Side-chain swaps in a nanobody against Acinetobacter single-stranded DNA-binding protein

The target was the single-stranded DNA-binding protein of Acinetobacter.

Target sequence: MANLNRVTVMGVLGRDPETKQFPNGGSITTFSVATSEHWKDKTTGERKQATEWHRITTNNRLAEIASKYLKKGGKVYIEGSLRTRKWKDQSGSDREVTEIKADELQLL

Starting nanobody, numbered sequentially rather than by an antibody scheme: QVQLVESGGGLVQVGGSLRLSCVVSGSISSSFLMGWYRQAPGKRREMVADILNPSITDYAGSVKGRFTISRDNAKKTSYLQMNNVKPEDTGVYYCRLYTSRGYWGQGTQVTVSS

Predicted starting complex, target first:
């Protein structure tokens, strides 16, 4: 078996997480985590910054923990895998999003 | 692959103390989220305590102030210190590892006698 799908990110939440409950008693909590890079432009000498937003999904007990303890400005460490969801929106257009499905998290 | 083994259960008198242990074996990070649950006969399994990092613990209202959860990351062990136990604390106590797969121990019986 020669494949691997693993992602590690550590960063800051930009907004409070959102939680959805399912009829069967399960839940999903989603949030976004910012990671930033800073550098100096070699040509202009200007300070530059790039921020990448990572969409995180958590299920069941991890979702409950994320919902209860994570908030805007909170720092989190995530291990998980990349997942792409695809669907058609109300107008019939194809949509997709790539998310990190969390396997573990640490509240920092 | 991951195994959780509870120990330390037994008979304890009302008002007494008991310390439960949960040893985690297998492939797991040195920092882990976990909790303790309990189940009385004929009742649903309920959360008792969570430990998420050294600074973040949480407790069910019925045990707050009486029970203390802790962990020793080097030994991959969580502890539940039960003080001032009451008859309502009787049940099977389970530890639970909080990952996407989720793992439960086999349980350890605690019986509070009057």
């Amino acid at each position: 078996m020669a494949n691997l799908n693993r992602v590690t990110v550590m960063g800051v939440l930009g907004r409070d997480p959102e939680t959805k409950q399912f009829p069967n008693g399960g839940s999903i909590t989603t949030f976004s985590v910012a990671t930033s890079e800073h550098w100096k432009d070699k040509t202009t000498g200007e300070r530059k910054q790039a921020t990448e937003w990572h969409r995180i999904t958590t299920n069941n007990r991890l979702a409950e923990i994320a919902s209860k303890y994570l908030k805007k400005g909170g720092k989190v460490y995530i291990e998980g895998s990349l997942r792409t969801r695809k669907w058609k929106d109300q107008s019939g257009s194809d949509r997709e999003v790539t998310e990190i499905k969390a396997d573990e998290l640490q509240l920092l | 692959q991951v195994q959780l083994v509870e120990s330390g259960g037994g008979l304890v008198q009302v008002g007494g103390s008991l310390r439960l242990s949960c040893v985690v074996s297998g492939s797991i990070s040195s920092s882990f989220l976990m909790g303790w649950y309990r189940q009385a006969p004929g009742k649903r399994r309920e959360m008792v305590a969570d430990i998420l990092n050294p600074s973040i613990t949480d407790y069910a209202g019925s045990v707050k102030g009486r029970f203390t959860i802790s962990r020793d990351n080097a030994k991959k062990t969580s502890y539940l210190q039960m003080n001032n136990v009451k008859p309502e604390d009787t049940g099977v106590y389970y530890c639970r590892l909080y990952t996407s797969r989720g793992y439960w121990g086999q349980g350890t019986q605690v019986t509070v006698s009057s």

The structures and binding effects described here, however plausible, were computed and not measured.

1. The first design carried D58T in CDR2. In the starting nanobody, which served as the reference, D58 formed a salt bridge with target K68 and a hydrogen bond with target Y69. The predicted effect on binding was strongly unfavorable, and D58 stayed. No reliable pose emerged, but threonine, being neutral, could not have kept the charge pair, which may explain the loss.

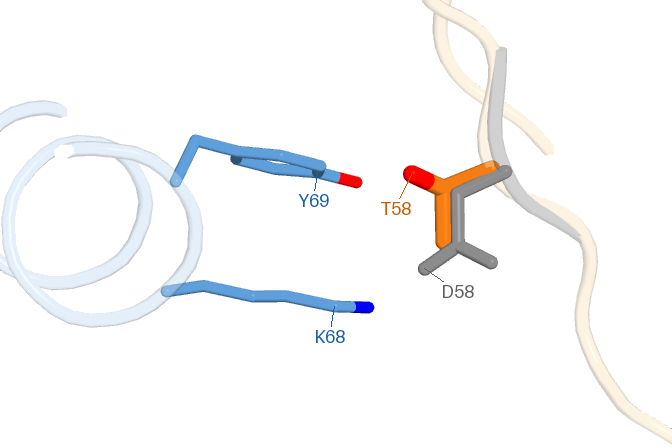
D58T overlaid on the reference pose near target K68 and Y69, with the old side chain in gray, the new one in orange and target residues in blue. In every panel, a dashed line is a polar contact in that particular model; the discussion ignores those that don't recur across predictions.

2. The swap T99E changed a CDR3 threonine that rested against target E104. With it, the nanobody was predicted to be a far looser partner, and the swap was dropped. The complex could not be modelled with confidence. Repulsion was a plausible cause, since the new carboxylate would have lain near the acidic target residues D103 and E104.

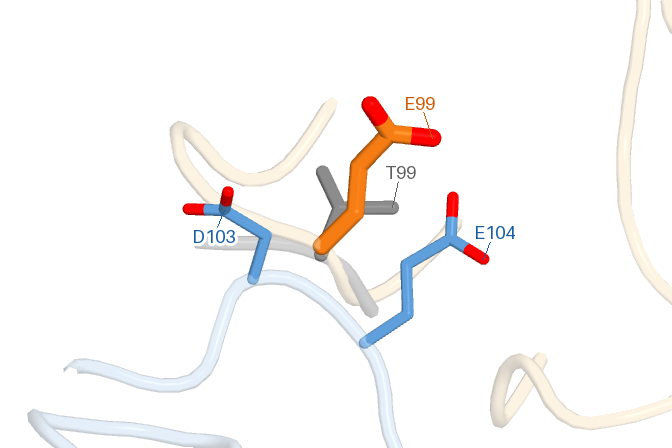
T99E overlaid on the reference pose, beside target D103 and E104.

3. In CDR1, L33F put an aromatic ring in place of a leucine that touched target L105. The computed strength of binding shrank sharply, so leucine was retained. The variant had no dependable placement on the target, and the rigid ring may have been too large for the space beside that strand.

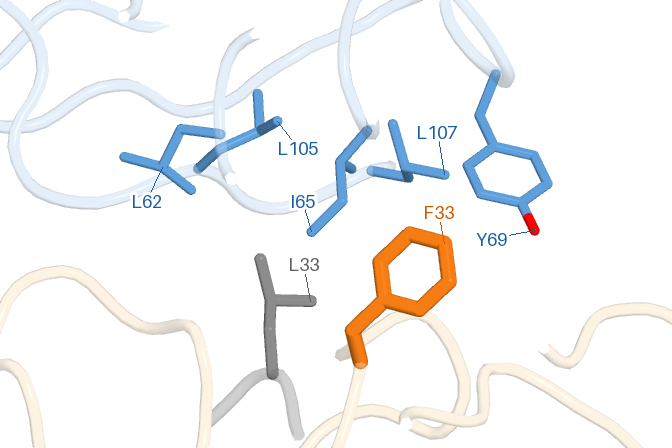
L33F with target L62, I65, Y69, L105 and L107.

4. The swap S31H enlarged a CDR1 serine lying against target Q106. The prediction for this design was favorable, and it became the reference. H31 still touched target Q106, and binder I28 gained a contact with target E104, while the hydrogen bonds from binder S29 to target E104 and from binder D58 to target Y69 disappeared. The broader face of the imidazole, together with the added packing nearby, probably outweighed those losses.

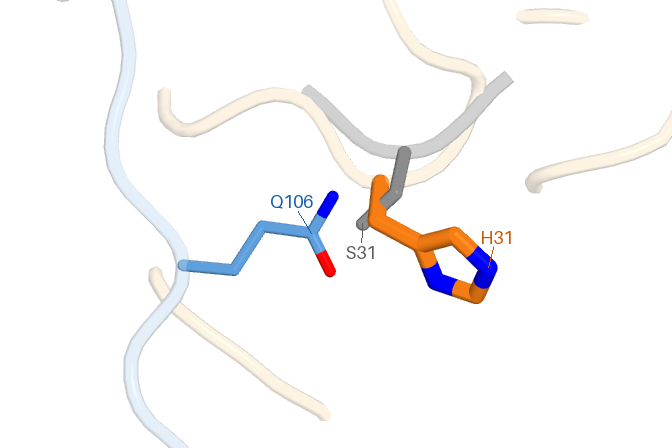
S31H beside target Q106.

5. In CDR2, D50E added one methylene to an aspartate that formed a salt bridge with target R61. The target was predicted to find this nanobody a tighter partner, and the swap joined S31H in the reference. E50 paired with both R61 and K68 of the target, and also lay against target Y69 and hydrogen-bonded to it. The extra reach apparently let one acidic group engage two basic residues on the target's helical surface.

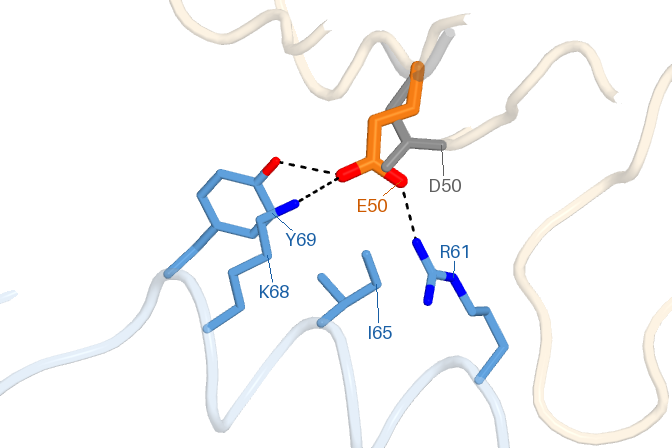
D50E with target R61, I65, K68 and Y69.

6. The swap L52Y replaced a CDR2 leucine nestled among target I65, Y69 and L107. Predicted binding weakened, and the reference stood. Y52 kept those contacts and added a hydrogen bond to target R61, while binder L33 reached target I65. Binder E50, however, lost its salt bridge to target K68 and both interactions with target Y69. The larger ring seemed to have disturbed a neighbor whose contacts were worth more than those gained.

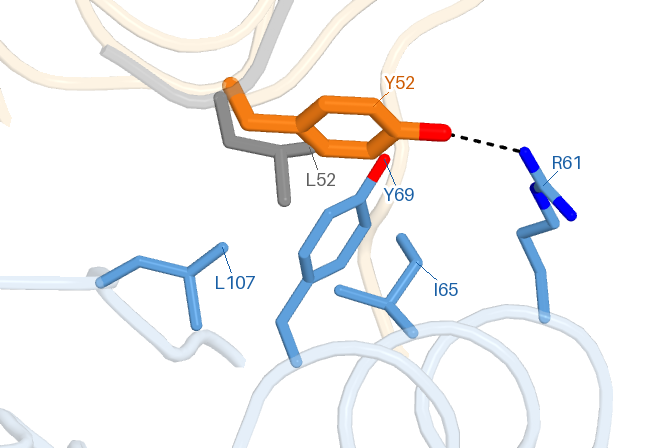
L52Y with target R61, I65, Y69 and L107.

7. The next design carried S29K in CDR1. In the reference, S29 hydrogen-bonded to target Q106 and, through its backbone, to target E104. The computed effect on binding was essentially null, and the swap was not adopted. K29 formed a salt bridge with target E79 in place of the serine's bonds, and binder I28 lost touch with target E104. The new charge pair probably only repaid what had been given up.

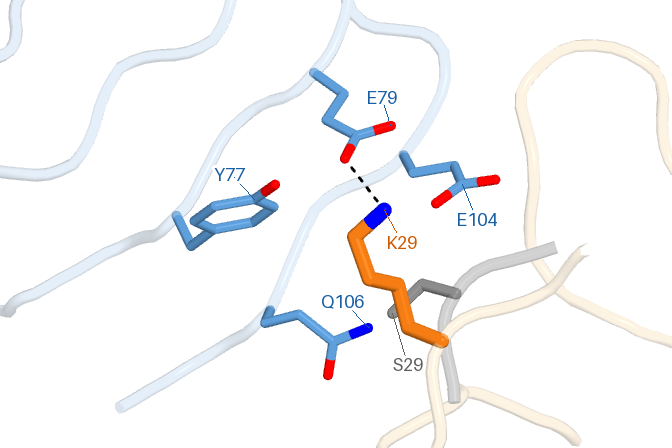
S29K with target Y77, E79, E104 and Q106.

8. The swap I56F altered a CDR2 isoleucine that sat against target Y69 and L107. It made the nanobody a much looser partner in the prediction and was discarded. F56 touched only target L107, and binder E50 lost its salt bridge with target K68. Elsewhere, binder I28 left target E104, binder S29 traded a hydrogen bond with target Q106 for one with E104, and the backbone of binder S100 bonded to target N60. These scattered changes suggested that the ring could not fit without unsettling the interface.

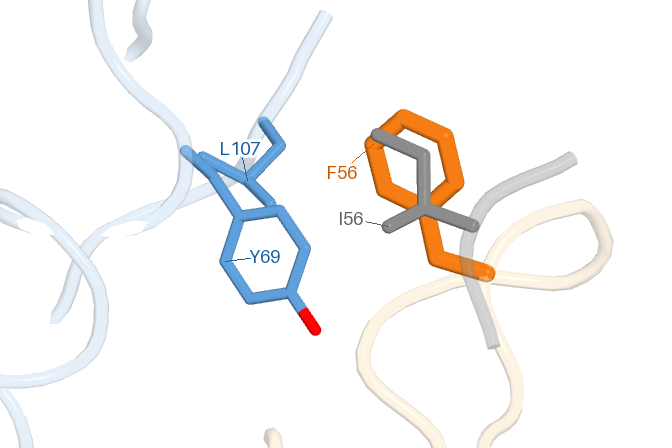
I56F beside target Y69 and L107.

9. With L52F, phenylalanine replaced the binder leucine that contacted target I65, Y69 and L107. The modelled strength of binding fell steeply, leaving the reference unchanged. There was no trustworthy pose to inspect. Taken with L52Y, the result suggested that aromatic bulk suited this position poorly, although it remained unclear why phenylalanine fared worse than tyrosine.

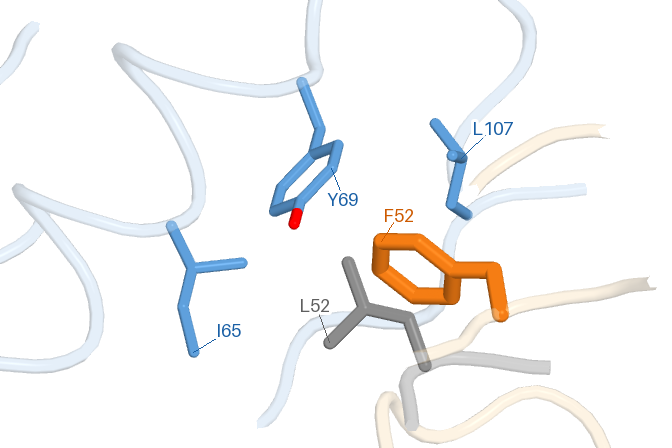
L52F with target I65, Y69 and L107.

10. The swap L52V shortened the same leucine, set against target I65, Y69 and L107. Its effect on binding was computed to be favorable, and it entered the reference alongside S31H and D50E. V52 touched target Y69 and L107 but no longer I65, and binder I56 lost its contact with target L107. The contacts alone did not explain the gain. A compact side chain may have eased crowding, in keeping with both aromatic swaps at this position.

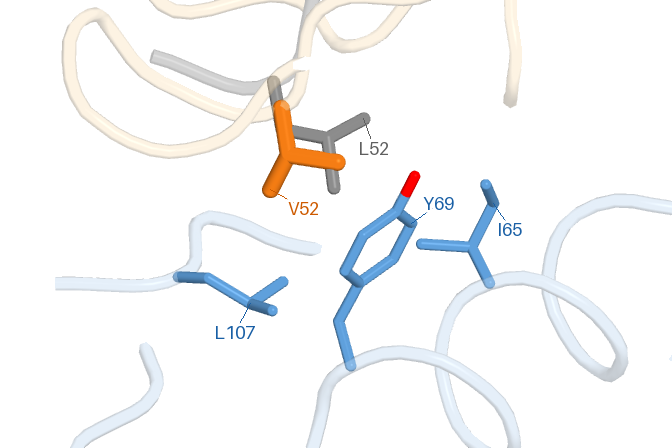
L52V with target I65, Y69 and L107.

11. In CDR3, R96Y replaced an arginine that lay against target R61 despite their shared positive charge. The nanobody was predicted to remain much the same partner, and R96 stayed. Y96 still touched target R61, as binder W104 now did, but binder E50 lost its salt bridge to that arginine and binder S29 lost its backbone bond to target E104. Any relief from repulsion may have been cancelled by these losses.

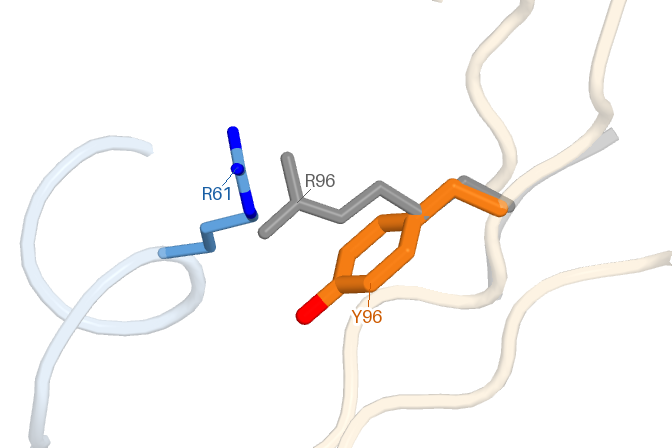
R96Y beside target R61.

12. The swap N53V removed a CDR2 amide that hydrogen-bonded to the backbone of target L107. The expected strength of binding shrank, and asparagine was kept. V53 rested against target L107, but its side chain could form no hydrogen bond. A nonpolar contact appeared to be an inadequate substitute for satisfying a polar group of the target's main chain.

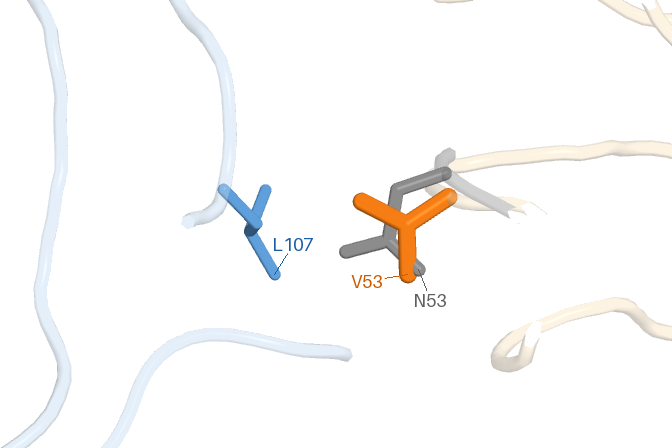
N53V beside target L107.

13. With L33N, a polar side chain replaced the CDR1 leucine adjoining target L105. The prediction was markedly unfavorable, and the reference held. N33 hydrogen-bonded to the backbone of target L105. The binder also gained bonds from the H31 backbone to target Q106 and from Y37 to target R61, plus a contact between V52 and target I65, but lost those from the S29 backbone to target E104 and from N53 to target L107. Burying an amide costs its bonds to water, so the new interactions probably could not repay the lost hydrophobic packing.

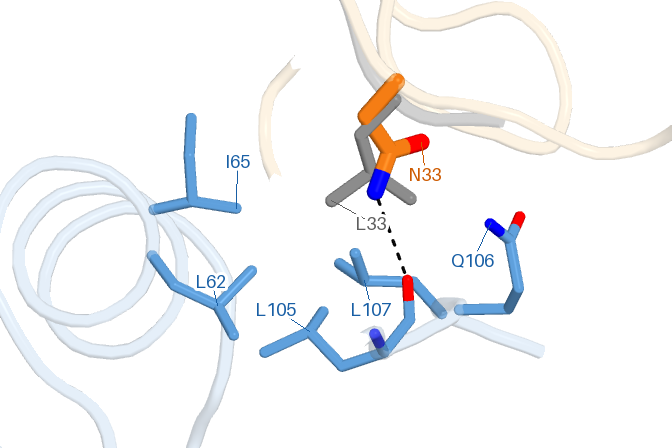
L33N with target L62, I65, L105, Q106 and L107.

14. The swap H31K exchanged the CDR1 histidine that leaned on target Q106. The target was predicted to find this design an about equal partner, so histidine remained. K31 made the same contact. Given the earlier gain over serine, the position seemed to reward a side chain large enough to cover target Q106, without requiring a ring.

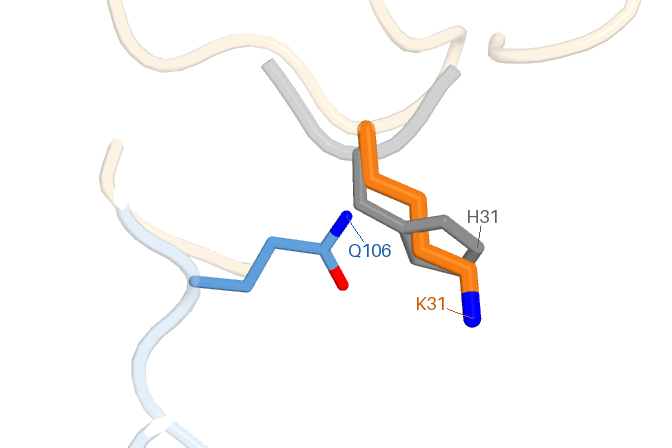
H31K beside target Q106.

15. In CDR3, Y98N replaced a tyrosine that lay across target R61 and I65. Computed binding dropped greatly, and the swap was rejected. N98 hydrogen-bonded to target R61 and still touched I65, but the nanobody shifted on the target. Binder H31 gained a main-chain bond with target L107 and a contact with L108, and binder F32 met target E104. Meanwhile, binder I28 and the S29 backbone lost their hold on target E104, and binder L33 left target L105. The ring had probably helped to set the nanobody's orientation.

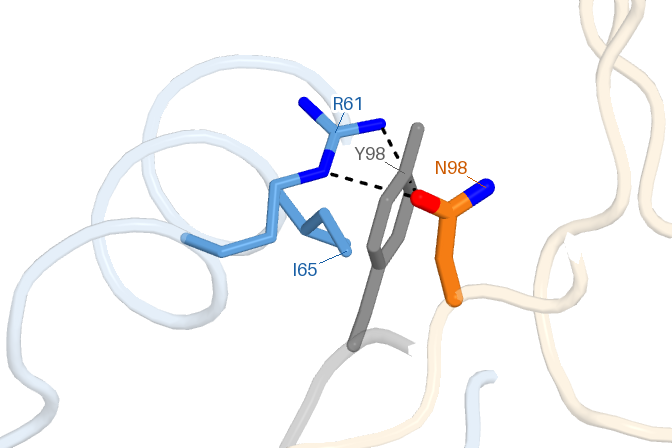
Y98N with target R61 and I65.

16. The swap L33Y put tyrosine where the binder's leucine met target L105. Its predicted effect on binding was severely unfavorable, and L33 stayed. No credible pose was obtained. With phenylalanine and asparagine also faring badly, the site appeared to need both the moderate size and the nonpolar character of leucine.

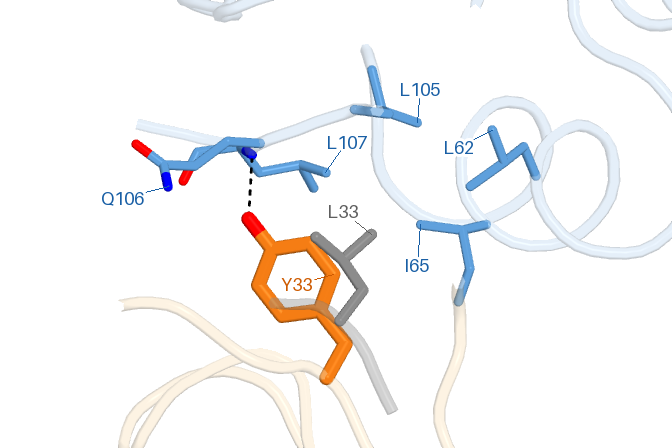
L33Y with target L62, I65, L105, Q106 and L107.

17. The swap Y98F removed only the hydroxyl from the CDR3 tyrosine resting on target R61 and I65. The nanobody was predicted to become a looser partner, and tyrosine was retained. F98 touched the same two residues, so the contacts did not account for the decline. The hydroxyl may have offered a polar interaction, since Y98 had hydrogen-bonded to target R61 in the starting design, though not in this reference.

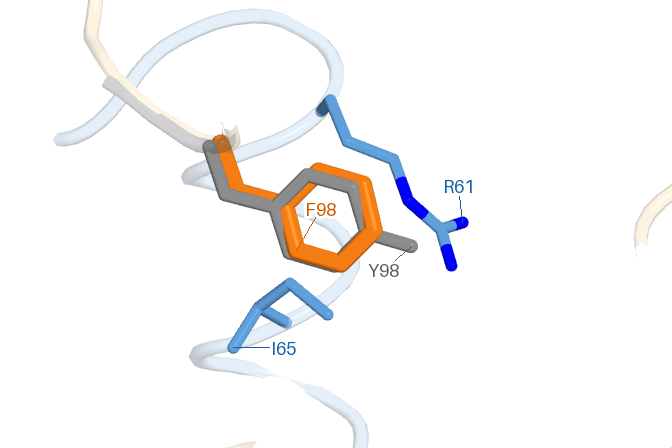
Y98F with target R61 and I65.

The best design overall combined S31H, D50E and L52V. It was predicted to bind far better than the starting nanobody, with moderate confidence in the modelled interface.

Final sequence: QVQLVESGGGLVQVGGSLRLSCVVSGSISSHFLMGWYRQAPGKRREMVAEIVNPSITDYAGSVKGRFTISRDNAKKTSYLQMNNVKPEDTGVYYCRLYTSRGYWGQGTQVTVSS

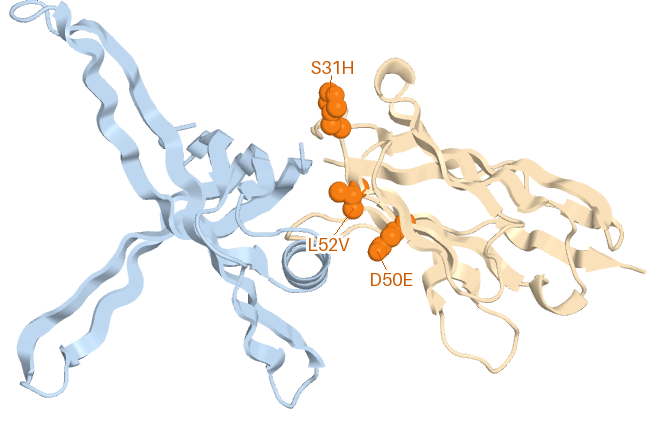
The whole final complex, with the target in pale blue, the binder in pale orange and the side chains changed by S31H, D50E and L52V as orange spheres.

Taken together, the predictions favored a binder that met the target's basic residues with acidic ones and its nonpolar patch with modestly sized aliphatic ones. Glutamate at binder position 50 reached target R61, K68 and Y69, supported by binder D58 at target K68. Leucine at binder position 33, valine at 52 and isoleucine at 56 between them covered target L105, L107 and Y69. The predictions also preferred asparagine at binder position 53 for the backbone of target L107, tyrosine at 98 against target R61 and I65, and histidine or lysine at 31 against target Q106. Binder S100 hydrogen-bonded to target D103, although that position was never varied.

The predictions disfavored aromatic rings at binder positions 33, 52 and 56, a polar amide at 33, and an acidic residue at 99 near target D103 and E104. They also went against giving up the charge of binder D58, the amide of N53, or the ring or hydroxyl of Y98. On this target, a new hydrogen bond or salt bridge brought no predicted benefit when it came at the expense of neighboring contacts.